Designing a minibinder for ATP:cob(I)alamin adenosyltransferase

The target is a bacterial ATP:cob(I)alamin adenosyltransferase: MGNVVTKHSISSELAQKMIDQAVAKARQMGVAENIAILDDGGNLKAFSRMDGAPILSIEIAQNKAYTALFGVSTQDFFDFIQRDPSLLAGIPTLARVAAYGGGFPIKVGGEVVGAIGVSGAPTVQHDVDCAKAALALVPDAMRAE

The starting binder is: SDAEDKFLEAFAKFIAKYYARSKELRRFFGNPDRKISYERILRYLRENRSGIVDLIRIINEMHENGLMDPDADGEEVVQ

Structure prediction before any mutation:
């Protein structure tokens, strides 16, 4: 008689620490980023627009995070779709989807508890490096105790 | 390939976790009376690549409309 399910979602505290770490990395690299963190349900949990980050990538950062909720990085998603012309043509017609690097699921113990998306720097690799700096804060395993 | 398997398995897990009881997804899979299993979702994705676009579109529409399927959400809506 389970009328409810249990889901785990990123805490606001971890989300804010991840934002701060991504910003620190962007500053170290001399770039300005938009950094979005969504919870497991796709709702905005934390966001930072660094001074100088383009307004056009505010939505892109969020779309990268949203797409990563599907369970793989947005680069891995591009790697999947690039082999199929119908997907290459169809996926860009979808709202809220970004099929290029800078989006990552946030996983604890193999469970997706949220996602991060980064956009605004001159190259996708800058966005990826910022996201990975934030991901380094995430625990690798769910505590069994 | 590894990239294909990685995405399809991850996406099937995502759908099964959040949408397996959704009326929209049950209708999409032609089984309106019961939740859709991970294995059924994964098989569909492997056999119907273009259906991925349709599934993401349906998911996006559910998010935009704020659809709260009482069975999927455990009847916590008190409206």
């Amino acid at each position: 008689m389970g009328n409810v399910v249990t889901k785990h979602s990123i805490s606001s505290e971890l989300a804010q620490k991840m934002i701060d770490q991504a910003v620190a990395k962007a500053r170290q690299m001399g770039v300005a980023e938009n950094i979005a963190i969504l919870d497991d349900g796709g709702n905005l949990k934390a966001f930072s627009r660094m001074d100088g980050a383009p307004i056009l990538s505010i939505e892109i950062a969020q779309n990268k995070a949203y797409t990563a909720l599907f369970g793989v990085s947005t680069q891995d998603f591009f790697d999947f779709i690039q082999r199929d012309p119908s997907l290459l043509a169809g996926i860009p017609t979808l709202a809220r989807v970004a099929a290029y690097g800078g989006g990552f699921p946030i996983k604890v113990g193999g469970e997706v508890v949220g996602a991060i998306g980064v956009s605004g720097a001159p190259t996708v690799q800058h966005d990826v490096d910022c996201a990975k700096a934030a991901l380094a804060l995430v625990p690798d395993a769910m505590r069994a105790e | 390939s590894d990239a294909e398997d990685k995405f399809l398995e991850a996406f099937a897990k995502f759908i099964a976790k959040y949408y397996a009881r959704s009326k929209e997804l049950r209708r999409f899979f032609g089984n309106p009376d019961r939740k859709i299993s991970y294995e059924r979702i994964l098989r569909y994705l492997r056999e119907n690549r273009s259906g991925i676009v349709d599934l993401i579109r349906i998911i996006n529409e559910m998010h935009e409309n704020g659809l709260m399927d009482p069975d999927a959400d455990g009847e916590e809506v008190v409206q």

All structures and binding outcomes here are computed predictions, untested by experiment.

Problem: True or false: relative to the starting binder, our first parent, F11N is predicted to favor binding.

Solution: False; it is predicted to disfavor binding greatly. F11, in the binder's first helix, packs against target F70, and their backbones share a hydrogen bond. With asparagine, no reliable complex emerges. A small polar side chain probably cannot replace the ring-to-ring packing.

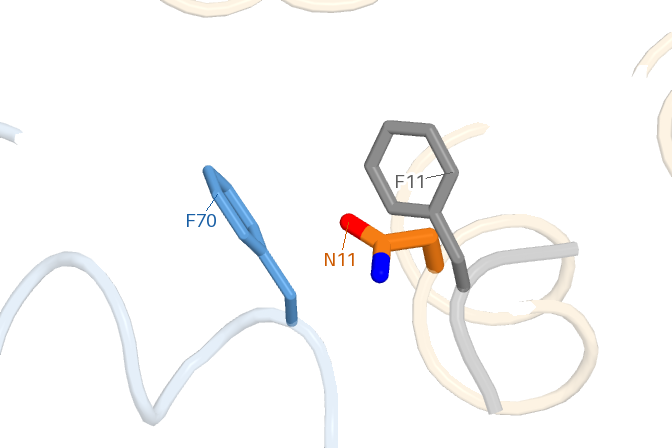
F11N overlaid on the parent's pose near target F70, with the old side chain gray, the new one orange and target residues blue. Only one of the repeated predictions is pictured each time, with dashes for its possible hydrogen bonds; the text goes by what most predictions agree on, which may be fewer bonds.

Problem: Briefly: F7Y and predicted binding?

Solution: It impairs it severely. Binder F7, a turn earlier on that helix, rests against target F77 and F80. Tyrosine adds only a hydroxyl, yet the model cannot place this design with confidence. These nonpolar rings may offer the hydroxyl neither room nor a partner.

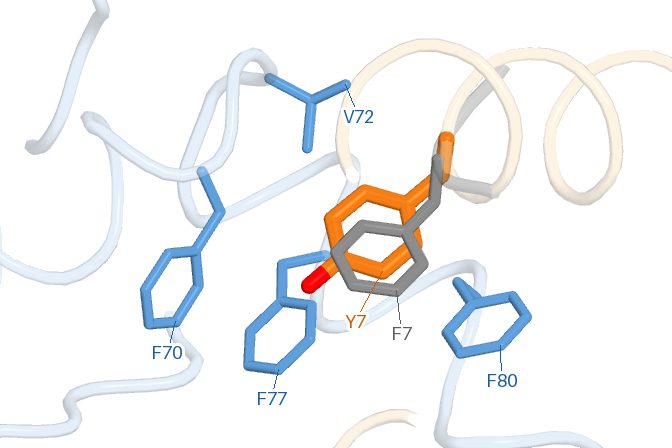
F7Y overlaid on the parent's pose, with target F70, V72, F77 and F80.

Problem: How would predicted binding shift if the binder took on I56A?

Solution: It would likely weaken a great deal. I56, in the binder's fourth helix, packs against target F70 and L94. Alanine yields no dependable pose, presumably because its methyl group leaves that hydrophobic space unfilled.

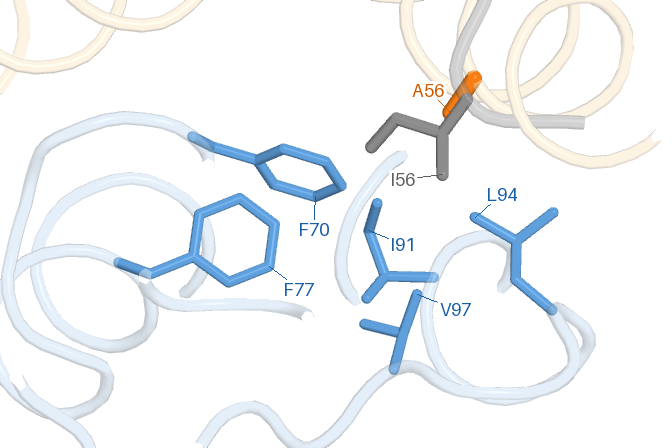
I56A overlaid on the parent's pose, with target F70, F77, I91, L94 and V97.

Problem: Pick the right word for the F7M design's predicted binding: stronger or weaker?

Solution: Weaker, by far. Methionine is hydrophobic, but the binder's placement becomes uncertain. Taken with F7Y, this suggests that target F77 and F80 favor a flat, wholly nonpolar ring over a flexible chain.

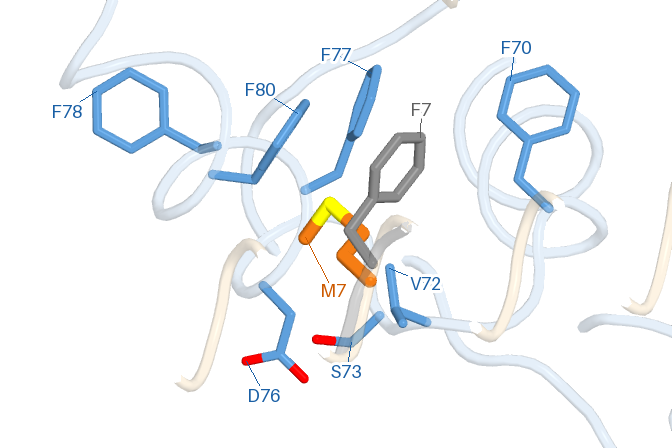
F7M overlaid on the parent's pose, with target residues including F70, F77 and F80.

Problem: True or false: relative to the parent, I56V would favor binding in the model.

Solution: False; it is predicted to disfavor binding, though less than I56A. Valine is one carbon short of the isoleucine that reaches target F70 and L94, and the pose is again unreliable. The order of isoleucine, valine and alanine suggests that filling this space matters.

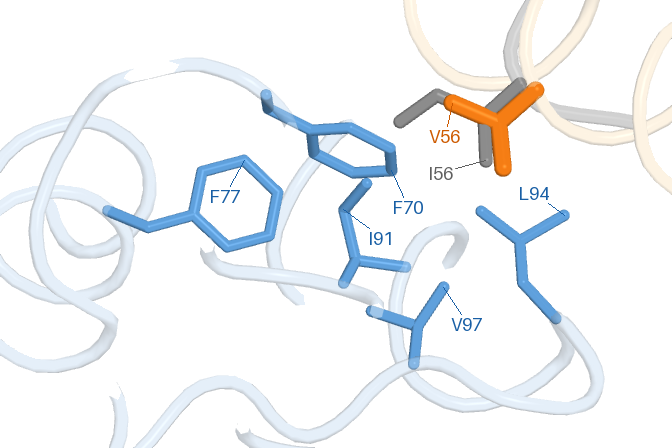
I56V with target F70, F77, I91, L94 and V97.

Problem: Briefly: I52F and expected binding?

Solution: It impairs it heavily. I52, on the binder's fourth helix, leans on target F80. Phenylalanine gives no convincing complex, perhaps because the larger, rigid ring crowds the site.

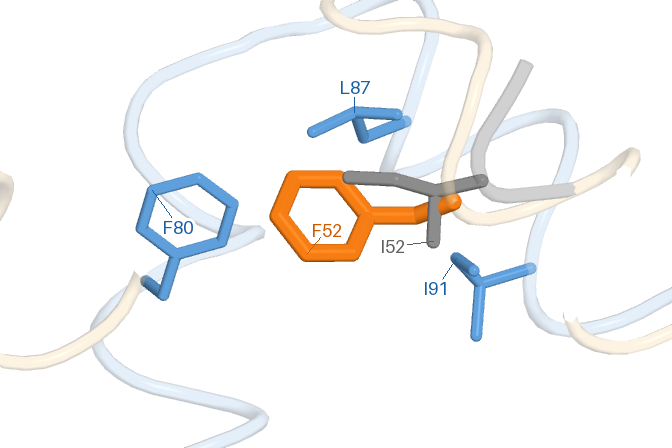
I52F with target F80, L87 and I91.

Problem: How would modelled binding shift if the binder took on A3R, V53T and E76D?

Solution: It would likely weaken sharply. In the parent, A3 packs against target D79, V53 meets target G90, I91 and L94, and loop residue E76 grazes target V4. The design has no trustworthy pose, and we cannot tell which substitution is responsible.

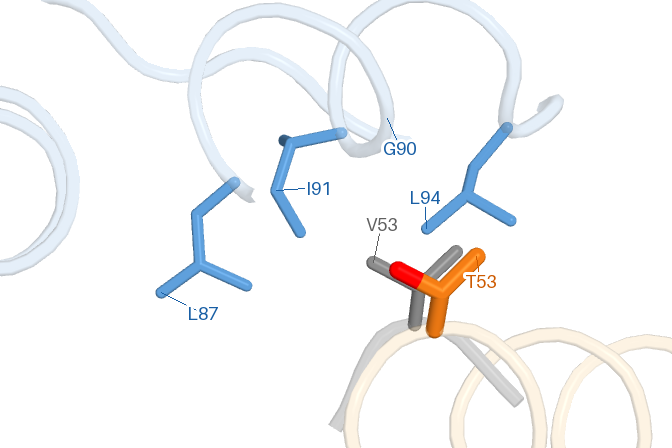
V53T overlaid on the parent's pose, with target L87, G90, I91 and L94.

Problem: Pick the right word for the I59E design's computed binding: stronger or weaker?

Solution: Weaker. Binder I59 only brushes target Y66, yet glutamate leaves the pose in doubt. So faint a contact explains little, although a charge beside the fourth helix's hydrophobic face could be costly.

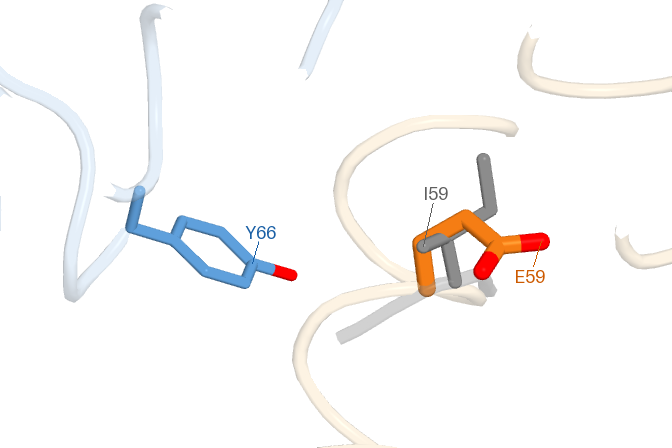
I59E with target Y66.

Problem: True or false: together, F7Y, L8F and E76A are predicted to favor binding.

Solution: False; they are predicted to disfavor it strongly. The parent's F7 and L8 both contact target F80, while its E76 hardly reaches the target. No secure pose remains. F7Y alone does similar damage, so we learn little about the other two.

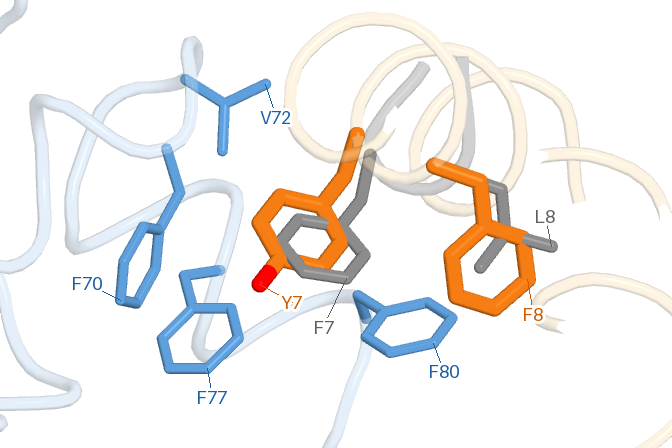
F7Y and L8F overlaid on the parent's pose, with target F70, V72, F77 and F80.

Problem: Briefly: Y19H and predicted binding?

Solution: It improves it. Neither side chain at this first-helix position keeps contact with the target. Elsewhere, binder M68 gains a backbone hydrogen bond to target N43, and binder P70 settles against target D39. The effect seems indirect, perhaps a repositioning of the binder's loop. This design becomes the parent.

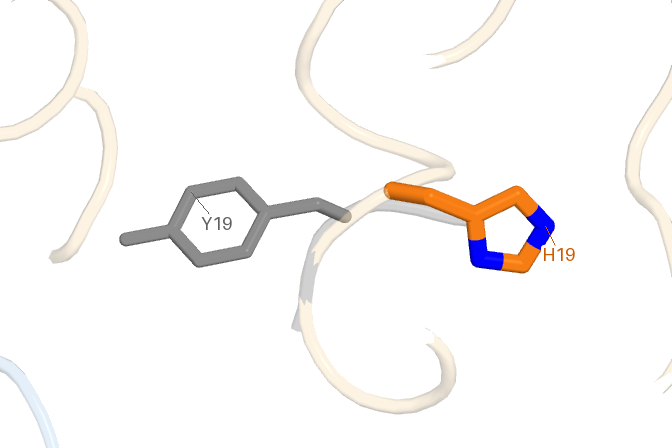
Y19H, with no target residue near enough to draw.

Problem: How would predicted binding shift if the binder took on A3I?

Solution: It would probably strengthen. In this parent, A3 only skims target D79, F80 and R83. Isoleucine packs against target D76, D79 and F80, plausibly extending the first helix's hydrophobic face. Binder K17 gains a hydrogen bond to the backbone of target V112, and binder Y18 and P70 add packing, though binder R49 loses its salt bridge to target D84. A3I is carried forward.

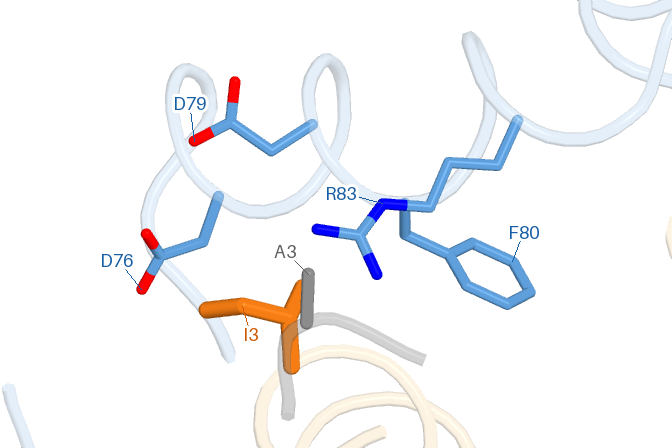
A3I with target D76, D79, F80 and R83.

Problem: Pick the right word for the I52Q design's expected binding: stronger or weaker?

Solution: Much weaker. Binder I52 now packs against target F80 and L87, and glutamine produces no credible complex. Its amide probably suits these greasy neighbors poorly. Recalling I52F, both shape and hydrophobicity seem to count here.

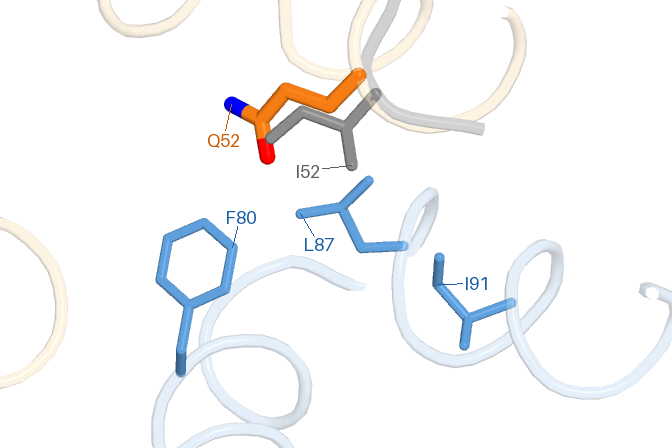
I52Q overlaid on the parent's pose, with target F80, L87 and I91.

Problem: True or false: relative to the parent, L8F, P32K and I36T would favor binding in the model.

Solution: True; predicted binding improves. Binder F8 packs against target F80, as leucine did, possibly with a broader surface. Binder positions 32, in a loop, and 36, in the third helix, have no lasting target contact before or after. The salt bridge from binder R49 to target D84 returns, while binder I3 loses packing with target D79, and binder K17 with target K7. No single substitution can be credited, and all three enter the parent.

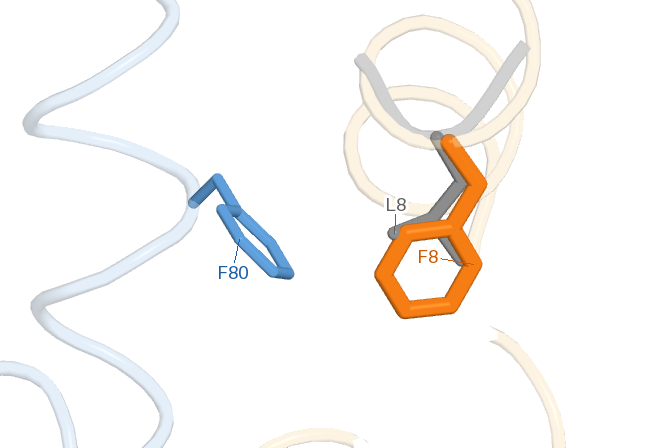
L8F with target F80.

Problem: Briefly: F8M, R34E and M68Y, and modelled binding?

Solution: They impair it badly. Binder M8 still meets target F80, and E34 removes a positive charge near target K7, which might seem helpful. But Y68 loses the methionine's packing on target G41 and its backbone hydrogen bond to target N43. Binder Y18 also releases target D40, and binder H63 loses its hydrogen bond to target N43. These losses may explain the decline, but no one substitution is isolated.

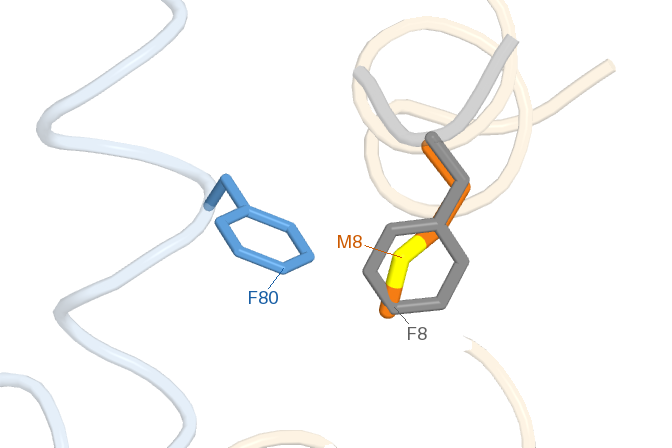
F8M with target F80.

Problem: How would predicted binding shift if the binder took on F11A, N60Y and D73E?

Solution: It would likely weaken drastically, and no clear pose survives. F11A removes the ring that meets target F70. N60Y replaces a fourth-helix amide that packs against target Y66 and hydrogen bonds to it and to the backbone of target A95. Either could be damaging, whereas binder D73 scarcely reaches target T6, but their effects cannot be separated.

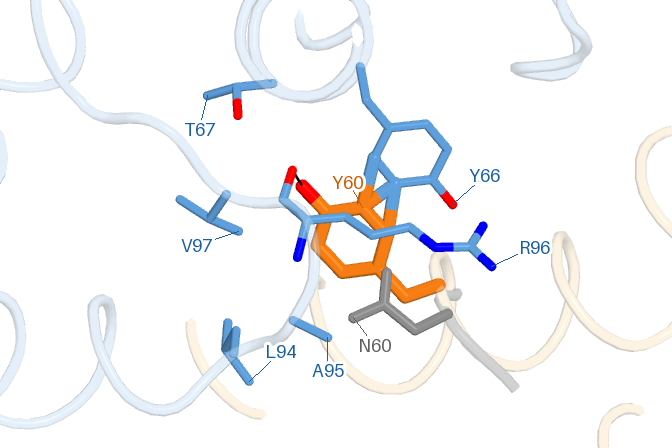
N60Y with target residues including Y66, A95 and R96.

Problem: Pick the right word for the K17Q design's computed binding: stronger or weaker?

Solution: Far weaker. K17, on the binder's first helix, forms a salt bridge with target D40 and hydrogen bonds involving the backbone at target K7 and V112. Glutamine holds none of these. Binder Y18 also loses target D40, and binder I3 loses target D76. Lysine's charge and reach appear to anchor this region.

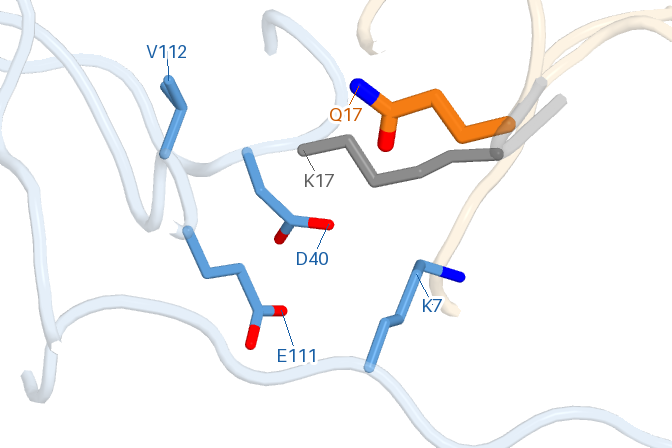
K17Q with target K7, D40, E111 and V112.

Problem: True or false: relative to the parent, F11L is predicted to favor binding.

Solution: False; it is predicted to disfavor binding greatly. Leucine keeps both the packing and the backbone hydrogen bond with target F70, so the contacts do not explain the drop. Alongside F11N, it suggests that the aromatic ring itself matters.

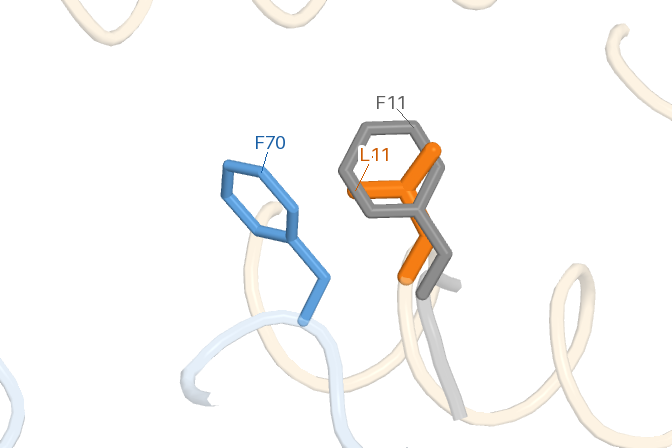
F11L with target F70.

Problem: Briefly: V53T and expected binding?

Solution: Essentially no effect. Binder V53 packs against target I91 and L94; threonine, similar in shape but more polar, retains only the latter. The earlier decline with A3R, V53T and E76D therefore probably involves the other substitutions, although that parent differs. Valine stays.

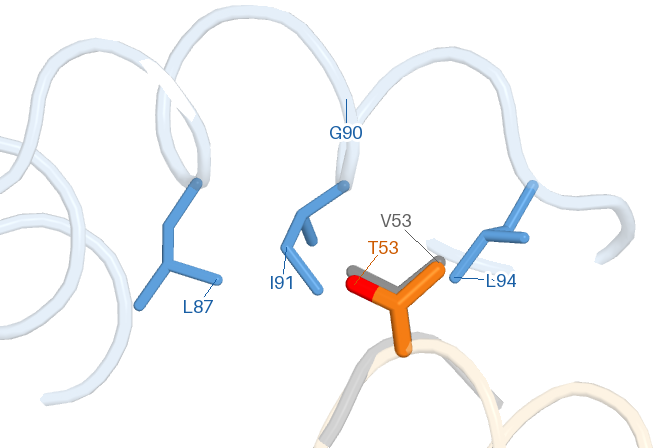
V53T with target L87, G90, I91 and L94.

Problem: How would predicted binding shift if the binder took on M68R?

Solution: It would likely weaken. Arginine gives up this loop position's contacts with target G41 and N43. Binder Y18 loses target D40, and binder H63 loses its hydrogen bond to the backbone of target G42. The design containing M68Y shows similar losses, suggesting that methionine helps seat the binder against this target loop.

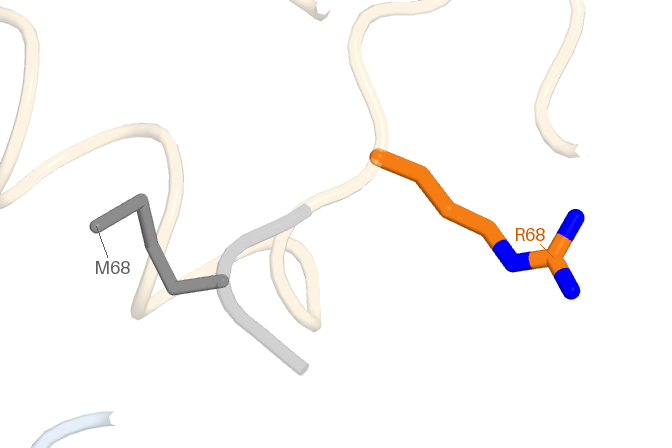
M68R, with the parent overlaid on the new pose and no target residue near enough to draw.

The best design overall carries A3I, L8F, Y19H, P32K and I36T, and is predicted, with a confident interface, to bind far better than the start: SDIEDKFFEAFAKFIAKYHARSKELRRFFGNKDRKTSYERILRYLRENRSGIVDLIRIINEMHENGLMDPDADGEEVVQ

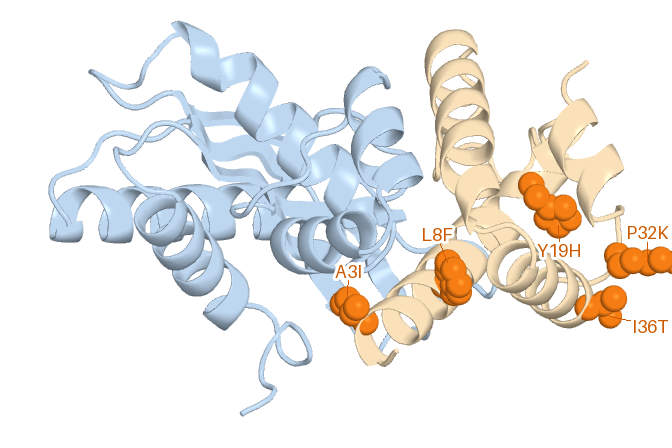
The final complex, with the target pale blue, the binder pale orange and side chains that differ from the start as orange spheres.

What does this target want? The predictions favor a closely fitted hydrophobic face against target F70, F77, F80 and L94, built from phenylalanine at binder positions 7 and 11 and isoleucine at 52 and 56. They also favor isoleucine at binder positions 3 and 59 and, indirectly, histidine at 19. Phenylalanine at 8 is supported only in combination, and position 53 tolerates threonine.

Around that core, the predictions favor keeping binder K17 and Y18 beside target D40, and binder M68 against target G41 and N43. Binder N60 and H63 supply hydrogen bonds around target Y66, though neither is changed alone. The changes to avoid are shrinking or enlarging the core side chains, making them polar, trading their rings for chains, removing the charge of binder K17, and putting arginine in place of binder M68.